# Reading a Nanobody Interface: Self-Test on a DUF6968 Domain-Containing Protein

The target is a DUF6968 domain-containing protein from *Streptomyces*. The binder is a nanobody, numbered sequentially along the chain shown.

Target sequence: MKNHAVIATRRLEAVARDGATFPVTLQLGAPYPDPDPAGDWICPCRLDGLSETTYEIHGVDGIQALALAADVLGSRLTEAAQDRGLTFTWGGESGLSASEVLLRPHTAGR

Starting binder sequence: EVQLVESGGGLVQPGGSLRLSCAASGRTYWLYAMGWFRQAPGQEREFVALIRLRRGRTDYSDSAKGRFTISRDNAKNTVYLQMNSLKPEDTGVYFCAAPLSKSLGDTYWGQGTQVTVSS

Every structure and every gain, loss or tie described here is computed, not measured; whether any version really binds is unknown.

The site is rich in acid. In the starting model, the binder's R27, Y29 and W30 gather around the target's D71, with L68, V72 and S75 close by. R52, R55, R57 and K102 face the target's loop acids D34, D36 and D40. Y32 and K102 pack on H58, S101 on E56, and D106 meets Y55 and R76. Each candidate below changes the running best; try to answer before reading on.

## Candidate 1: positions 27 and 30

Classify the effect on binding of two joint replacements, R to K at position 27 and W to Q at position 30. R27 forms a salt bridge with the target's D71; W30 hydrogen-bonds to D71 and packs on D71, V72 and S75.

Prediction: Increased, plainly. Both replacements are carried forward. K27 keeps the salt bridge, while Q30 hydrogen-bonds to D71 and S75 and still packs on V72. The likely reason is that a polar side chain suits this polar patch, though the pair was tested only together.

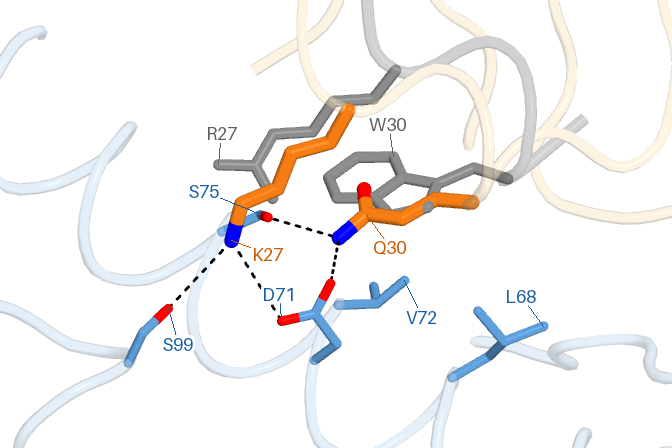
W30Q and R27K near the target's L68, D71, V72 and S75, with the old side chains in gray, the new ones in orange and the target's residues in blue. Each close-up shows one of several predicted models, with close polar atoms joined by dashes; a bond that most other predictions lack is treated as absent in the text.

## Candidate 2: position 108

Is the version with Y to A at position 108 a better binder than the running best? Y108 hydrogen-bonds to the target's E79 and packs on it.

Prediction: No, it is a far poorer binder, and the running best stands. The model no longer places the interface confidently, so new contacts cannot be read. Alanine cannot replace tyrosine's hydrogen bond, which may explain the loss in this setting.

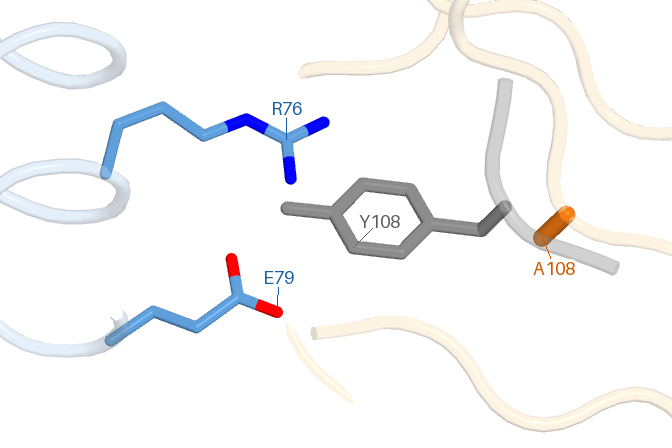
Y108A near the target's R76 and E79.

## Candidate 3: positions 29, 32 and 108

True or false: Y to N at position 29, Y to I at position 32 and Y to R at position 108 together favor binding. Y29 packs on the target's L68 and D71 and hydrogen-bonds to D71; Y32 packs on H58; Y108 contacts E79.

Prediction: False; binding is strongly disfavored, and nothing is carried forward. No trustworthy placement remains. Three aromatic rings disappear at once, a plausible cause, but their shares cannot be separated. R108's charge is opposite to that of E79, yet this does not rescue the trio.

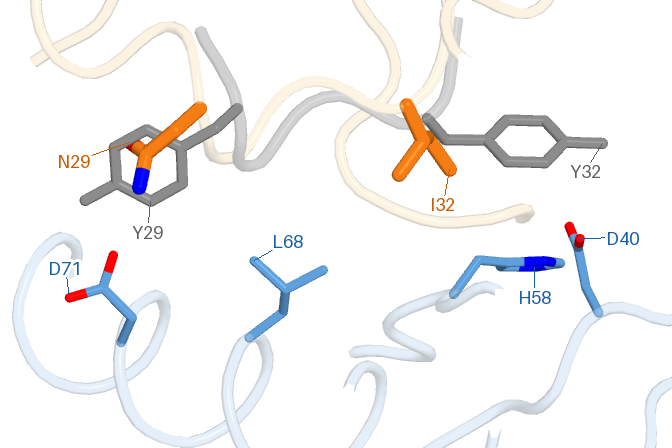
Y29N and Y32I, laid onto the earlier design's pose, near the target's D40, H58, L68 and D71.

## Candidate 4: positions 32 and 106

Classify the effect of Y to I at position 32 with D to R at position 106. Y32 packs on the target's H58, and D106 packs on Y55.

Prediction: Decreased, by a large margin; the running best is unchanged. The new residues have no reliable modelled position. One inference is that R106 puts positive charge near the target's R76, where an acid sat before. Losing Y32's ring may also matter, and the pair does not say which counts more.

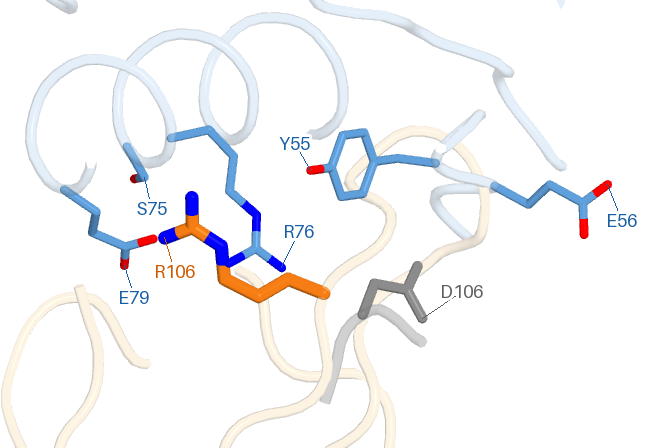
D106R, laid onto the earlier design's pose, near the target's Y55, E56, S75, R76 and E79.

## Candidate 5: positions 32, 101 and 108

Is the version with Y to N at position 32, S to P at position 101 and Y to E at position 108 better than the running best? Y32 packs on the target's H58, S101 on E56, and Y108 contacts E79.

Prediction: No, it is far poorer, and all three replacements are dropped. The interface cannot be modelled with confidence. E108 would bring negative charge towards the target's E79, a likely penalty, but the other two changes may contribute as well.

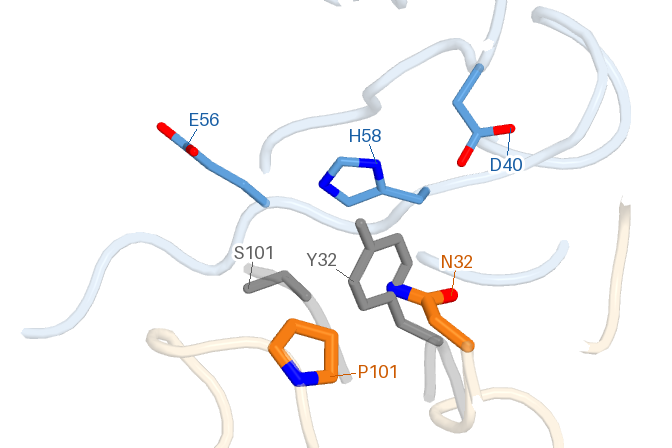
Y32N and S101P near the target's D40, E56 and H58.

## Candidate 6: position 55

True or false: R to S at position 55 favors binding. R55 forms a salt bridge with the target's D40, and its side chain hydrogen-bonds to the backbone of A38 and G39.

Prediction: False; binding is plainly disfavored, and R55 stays. S55 keeps no lasting contact with the target. D106 gains a salt bridge with R76 and a hydrogen bond to Y55, evidently too little to compensate. Serine is short and uncharged, so it probably cannot answer D40.

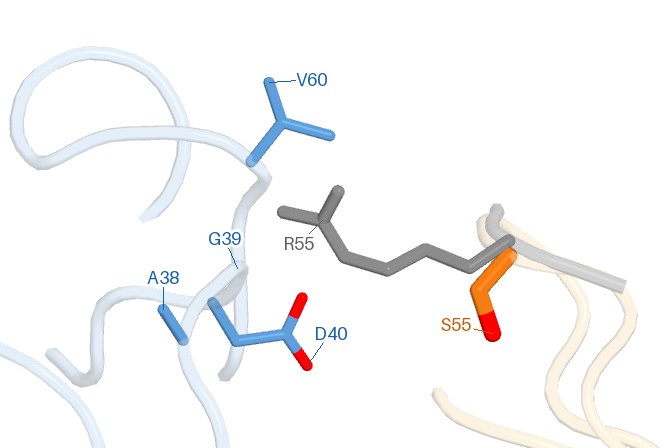
R55S near the target's A38, G39, D40 and V60.

## Candidate 7: position 100

Classify the effect of L to P at position 100. L100 packs on the target's V72.

Prediction: Decreased, by a large margin; L100 is kept. The model loses its confident placement. Proline restricts the backbone and has a smaller greasy surface than leucine, so the loop may no longer present itself well. That is an inference, since no new contacts can be read.

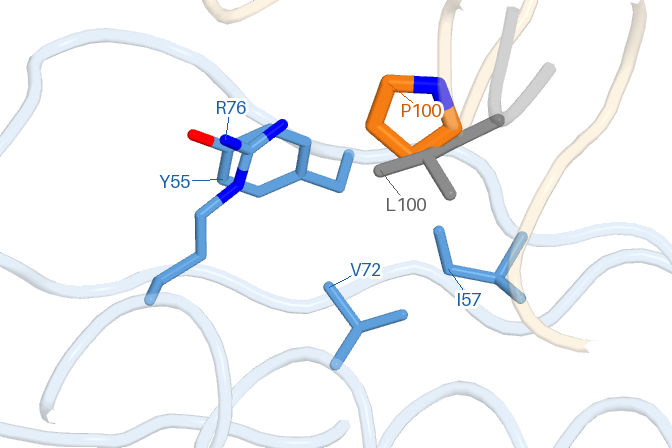
L100P near the target's Y55, I57, V72 and R76.

## Candidate 8: positions 55 and 57

Is the version with R to P at position 55 and R to E at position 57 a better binder? R55 bridges to the target's D40 and bonds to the backbone of A38 and G39; R57 has no steady contact in the running best.

Prediction: No, it is far poorer, and both arginines remain. No dependable pose emerges. The pair removes two positive charges and adds a negative one beside an acidic loop, which probably causes repulsion. The two effects cannot be told apart.

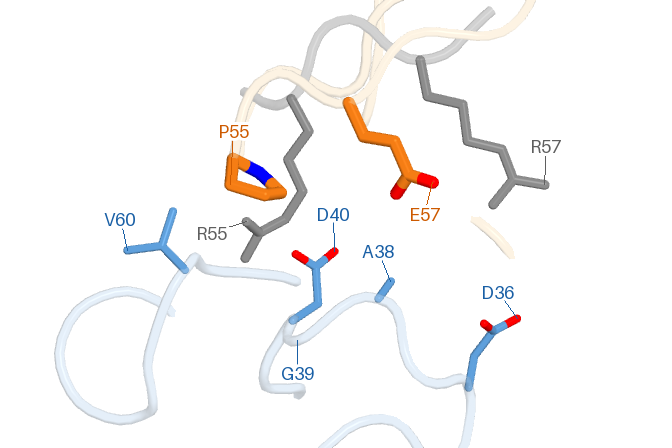
R55P and R57E near the target's D36, A38, G39, D40 and V60.

## Candidate 9: positions 27, 55 and 101

True or false: K to R at position 27, R to S at position 55 and S to T at position 101 together favor binding. K27 bridges to the target's D71, R55 to D40, and S101 packs on E56.

Prediction: False; binding is strongly disfavored, and the running best stands. The contacts cannot be read with confidence. Losing R55's charge is a likely contributor, since that replacement also scored worse alone. The parts played by R27 and T101 stay unknown.

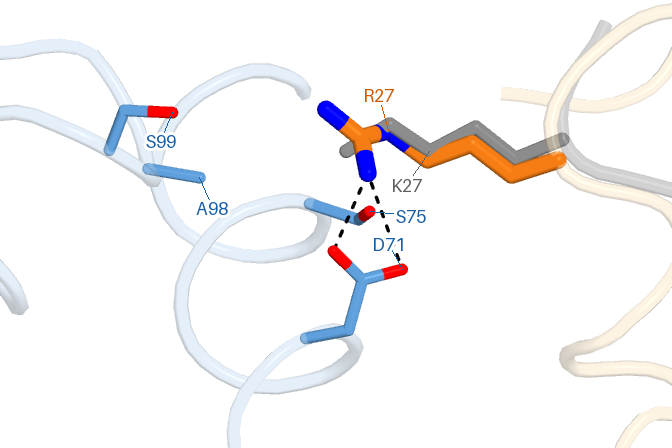
K27R near the target's D71, S75, A98 and S99.

## Candidate 10: position 101

Classify the effect of S to Y at position 101. S101 packs on the target's E56.

Prediction: Decreased, plainly; S101 stays. Y101 packs on T53 and Y55 instead of E56. Elsewhere R54 reaches G59 and D106 bridges to R76, while E1 lets go of T78. The contact list alone does not explain the loss; perhaps the bulky ring fits poorly where a small serine sat.

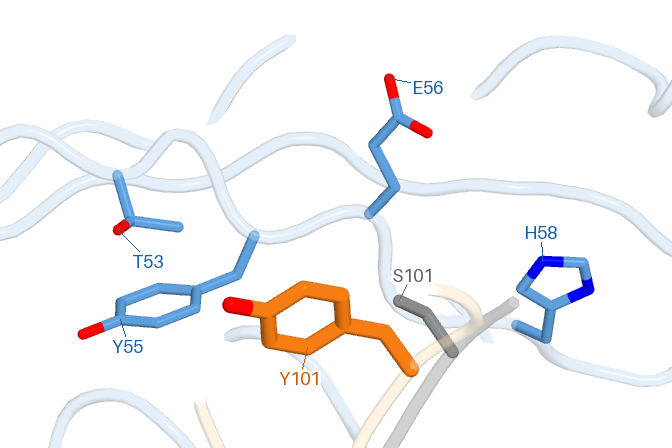
S101Y near the target's T53, Y55, E56 and H58.

## Candidate 11: position 29

Is the version with Y to M at position 29 better than the running best? Y29 packs on the target's L68 and D71 and hydrogen-bonds to D71.

Prediction: No, they are about on par, so the running best is kept. M29 makes only slight contact with Q64 and L68. Meanwhile Q30 bonds to D71's backbone, R54 packs on G59 and L100 on Y55. These gains may offset the lost hydrogen bond.

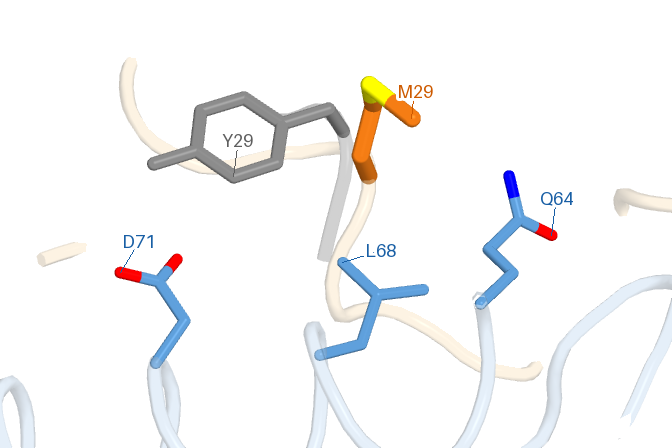
Y29M near the target's Q64, L68 and D71.

## Candidate 12: positions 31, 57 and 108

True or false: L to F at position 31, R to H at position 57 and Y to A at position 108 together favor binding. L31 and R57 have no steady target contact; Y108 bonds to and packs on the target's E79.

Prediction: True; the gain is plain, and all three are carried forward. None of the new residues holds a steady contact. R54 now packs on D40 and H58, and Q30 bonds to D71's backbone, while E1 loses S75 and T78. Y108A fared far worse alone, so its effect seems to depend on its partners. The contacts do not show which one matters.

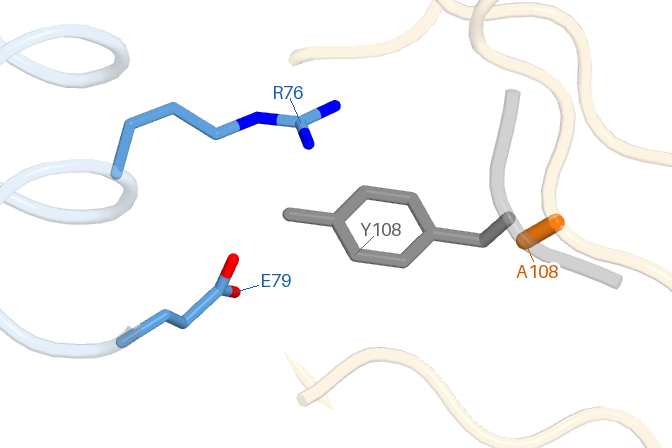
Y108A near the target's R76 and E79.

## Candidate 13: position 55

Classify the effect of R to S at position 55, now in the updated running best. R55 bridges to the target's D40, packs on G39 and bonds to the backbone of G39 and V60.

Prediction: Decreased, by a large margin; R55 stays again. S55 only grazes A38. As before, the likely reason is the loss of a long, positive side chain facing D40.

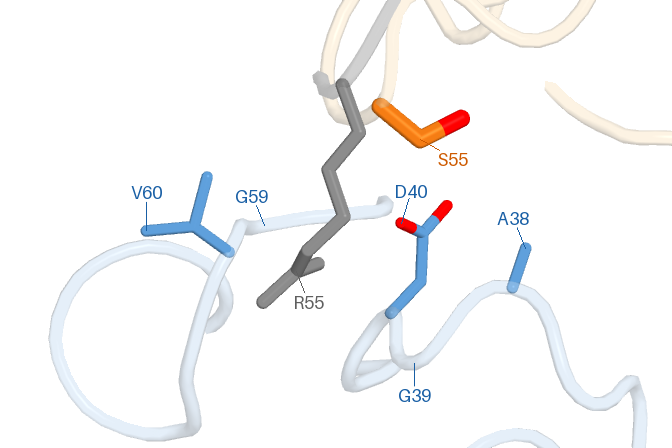
R55S near the target's A38, G39, D40, G59 and V60.

## Candidate 14: position 30

Is the version with Q to L at position 30 a better binder? Q30 hydrogen-bonds to the target's D71 and S75 and packs on V72.

Prediction: No, it is plainly poorer, and Q30 stays. L30 packs on L68, D71 and V72 but makes no hydrogen bonds. Greasy contact probably does not repay the lost polar ones.

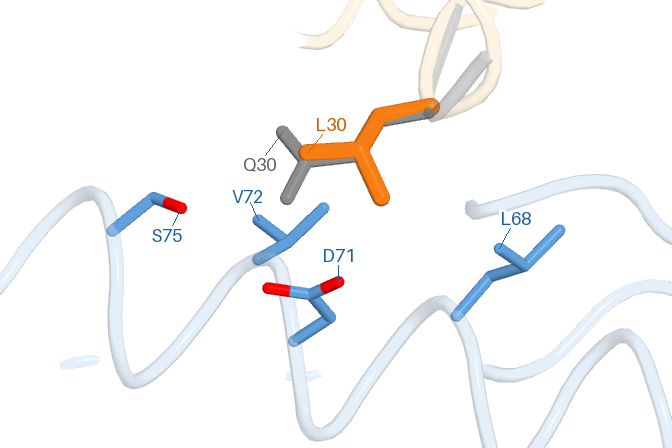
Q30L near the target's L68, D71, V72 and S75.

## Candidate 15: position 28

True or false: T to I at position 28 favors binding. T28 has no steady contact with the target.

Prediction: True; the gain is plain, and I28 is carried forward. I28 touches nothing on the target either, so the contacts leave the gain unexplained. An indirect effect within the binder is possible.

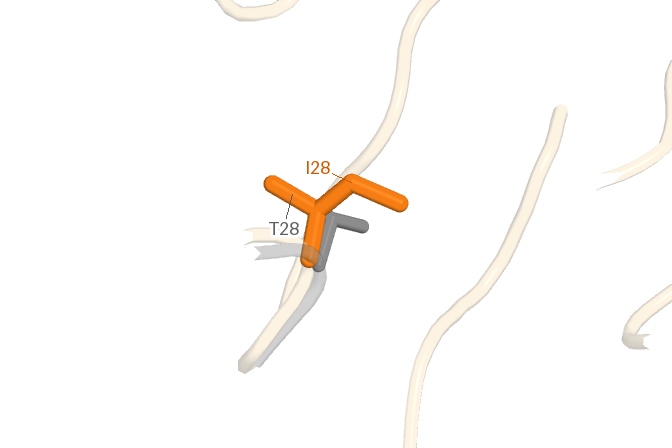
T28I, with no target residue close enough to be drawn.

## Candidate 16: positions 27 and 30

Classify the effect of K to R at position 27 with Q to W at position 30. K27 bridges to the target's D71; Q30 bonds to D71 and S75 and packs on V72.

Prediction: Decreased, by a large margin; K27 and Q30 stay. R27 keeps its salt bridge, and W30 bonds to D71 and packs on D71, V72 and S75. However, the hydrogen bonds to S75 and from Y29 to D71 are gone. Fewer polar contacts may be the reason, though the pair is not separated.

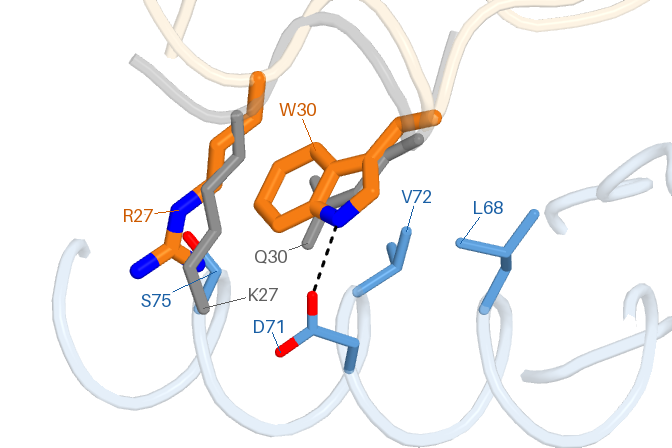
Q30W and K27R near the target's L68, D71, V72 and S75.

## Candidate 17: position 101

Is the version with S to K at position 101 better than the running best? S101 packs on the target's E56.

Prediction: No, it is far poorer, and S101 stays. No confident arrangement is found. Lysine's charge is opposite to that of E56, so attraction alone evidently does not suffice; its length may be the problem.

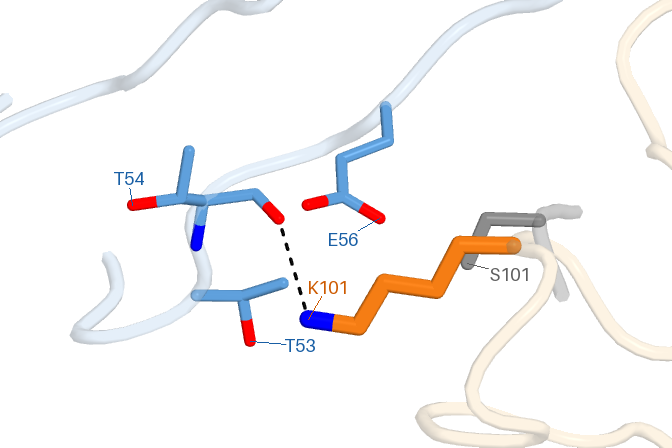
S101K near the target's T53, T54 and E56.

## Candidate 18: positions 29 and 101

True or false: Y to W at position 29 and S to P at position 101 together favor binding. Y29 packs on the target's L68 and bonds to D71; S101 packs on E56.

Prediction: False; binding is strongly disfavored, and neither is kept. The modelled interface is no longer reliable. Tryptophan is bulkier than tyrosine and proline is rigid; either could be responsible.

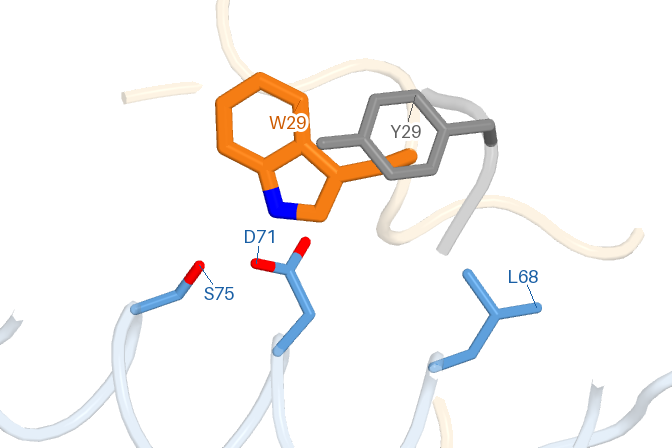
Y29W, laid onto the earlier design's pose, near the target's L68, D71 and S75.

## The overall best

The best version is the one from candidate 15, carrying K27, I28, Q30, F31, H57 and A108. It is predicted to be far better than the start, with a confidently modelled interface.

Final binder sequence: EVQLVESGGGLVQPGGSLRLSCAASGKIYQFYAMGWFRQAPGQEREFVALIRLRRGHTDYSDSAKGRFTISRDNAKNTVYLQMNSLKPEDTGVYFCAAPLSKSLGDTAWGQGTQVTVSS

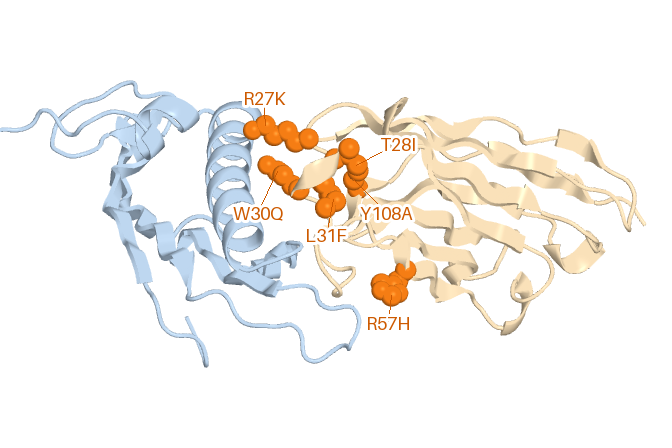
The whole final complex, with the target in pale blue, the binder in pale orange and the side chains that differ from the start as orange spheres.

## What this target wants from a binder

The predictions favor positive charge against the target's acids. R55 is the clearest case: serine loses both times it is tried alone, so a long, positive side chain is favored opposite D40. K27 pairs with D71, but lysine and arginine were never compared alone. K102 bridges to D34 and D36 and was never varied.

At position 30, polar glutamine is favored near D71 and S75; leucine alone does worse, and tryptophan does worse alongside K27R. At position 101, small serine is favored, since tyrosine and lysine each lose alone. L100 packs on Y55, I57 and V72, and proline there is best avoided.

Other lessons are looser. Y29 tolerates methionine. Y32 and D106 pack on H58 and Y55, but were changed only in losing combinations. Position 108 depends on context: alanine loses alone yet belongs to a winning trio. Finally, I28 helps without touching the target, a reminder that contacts do not explain everything.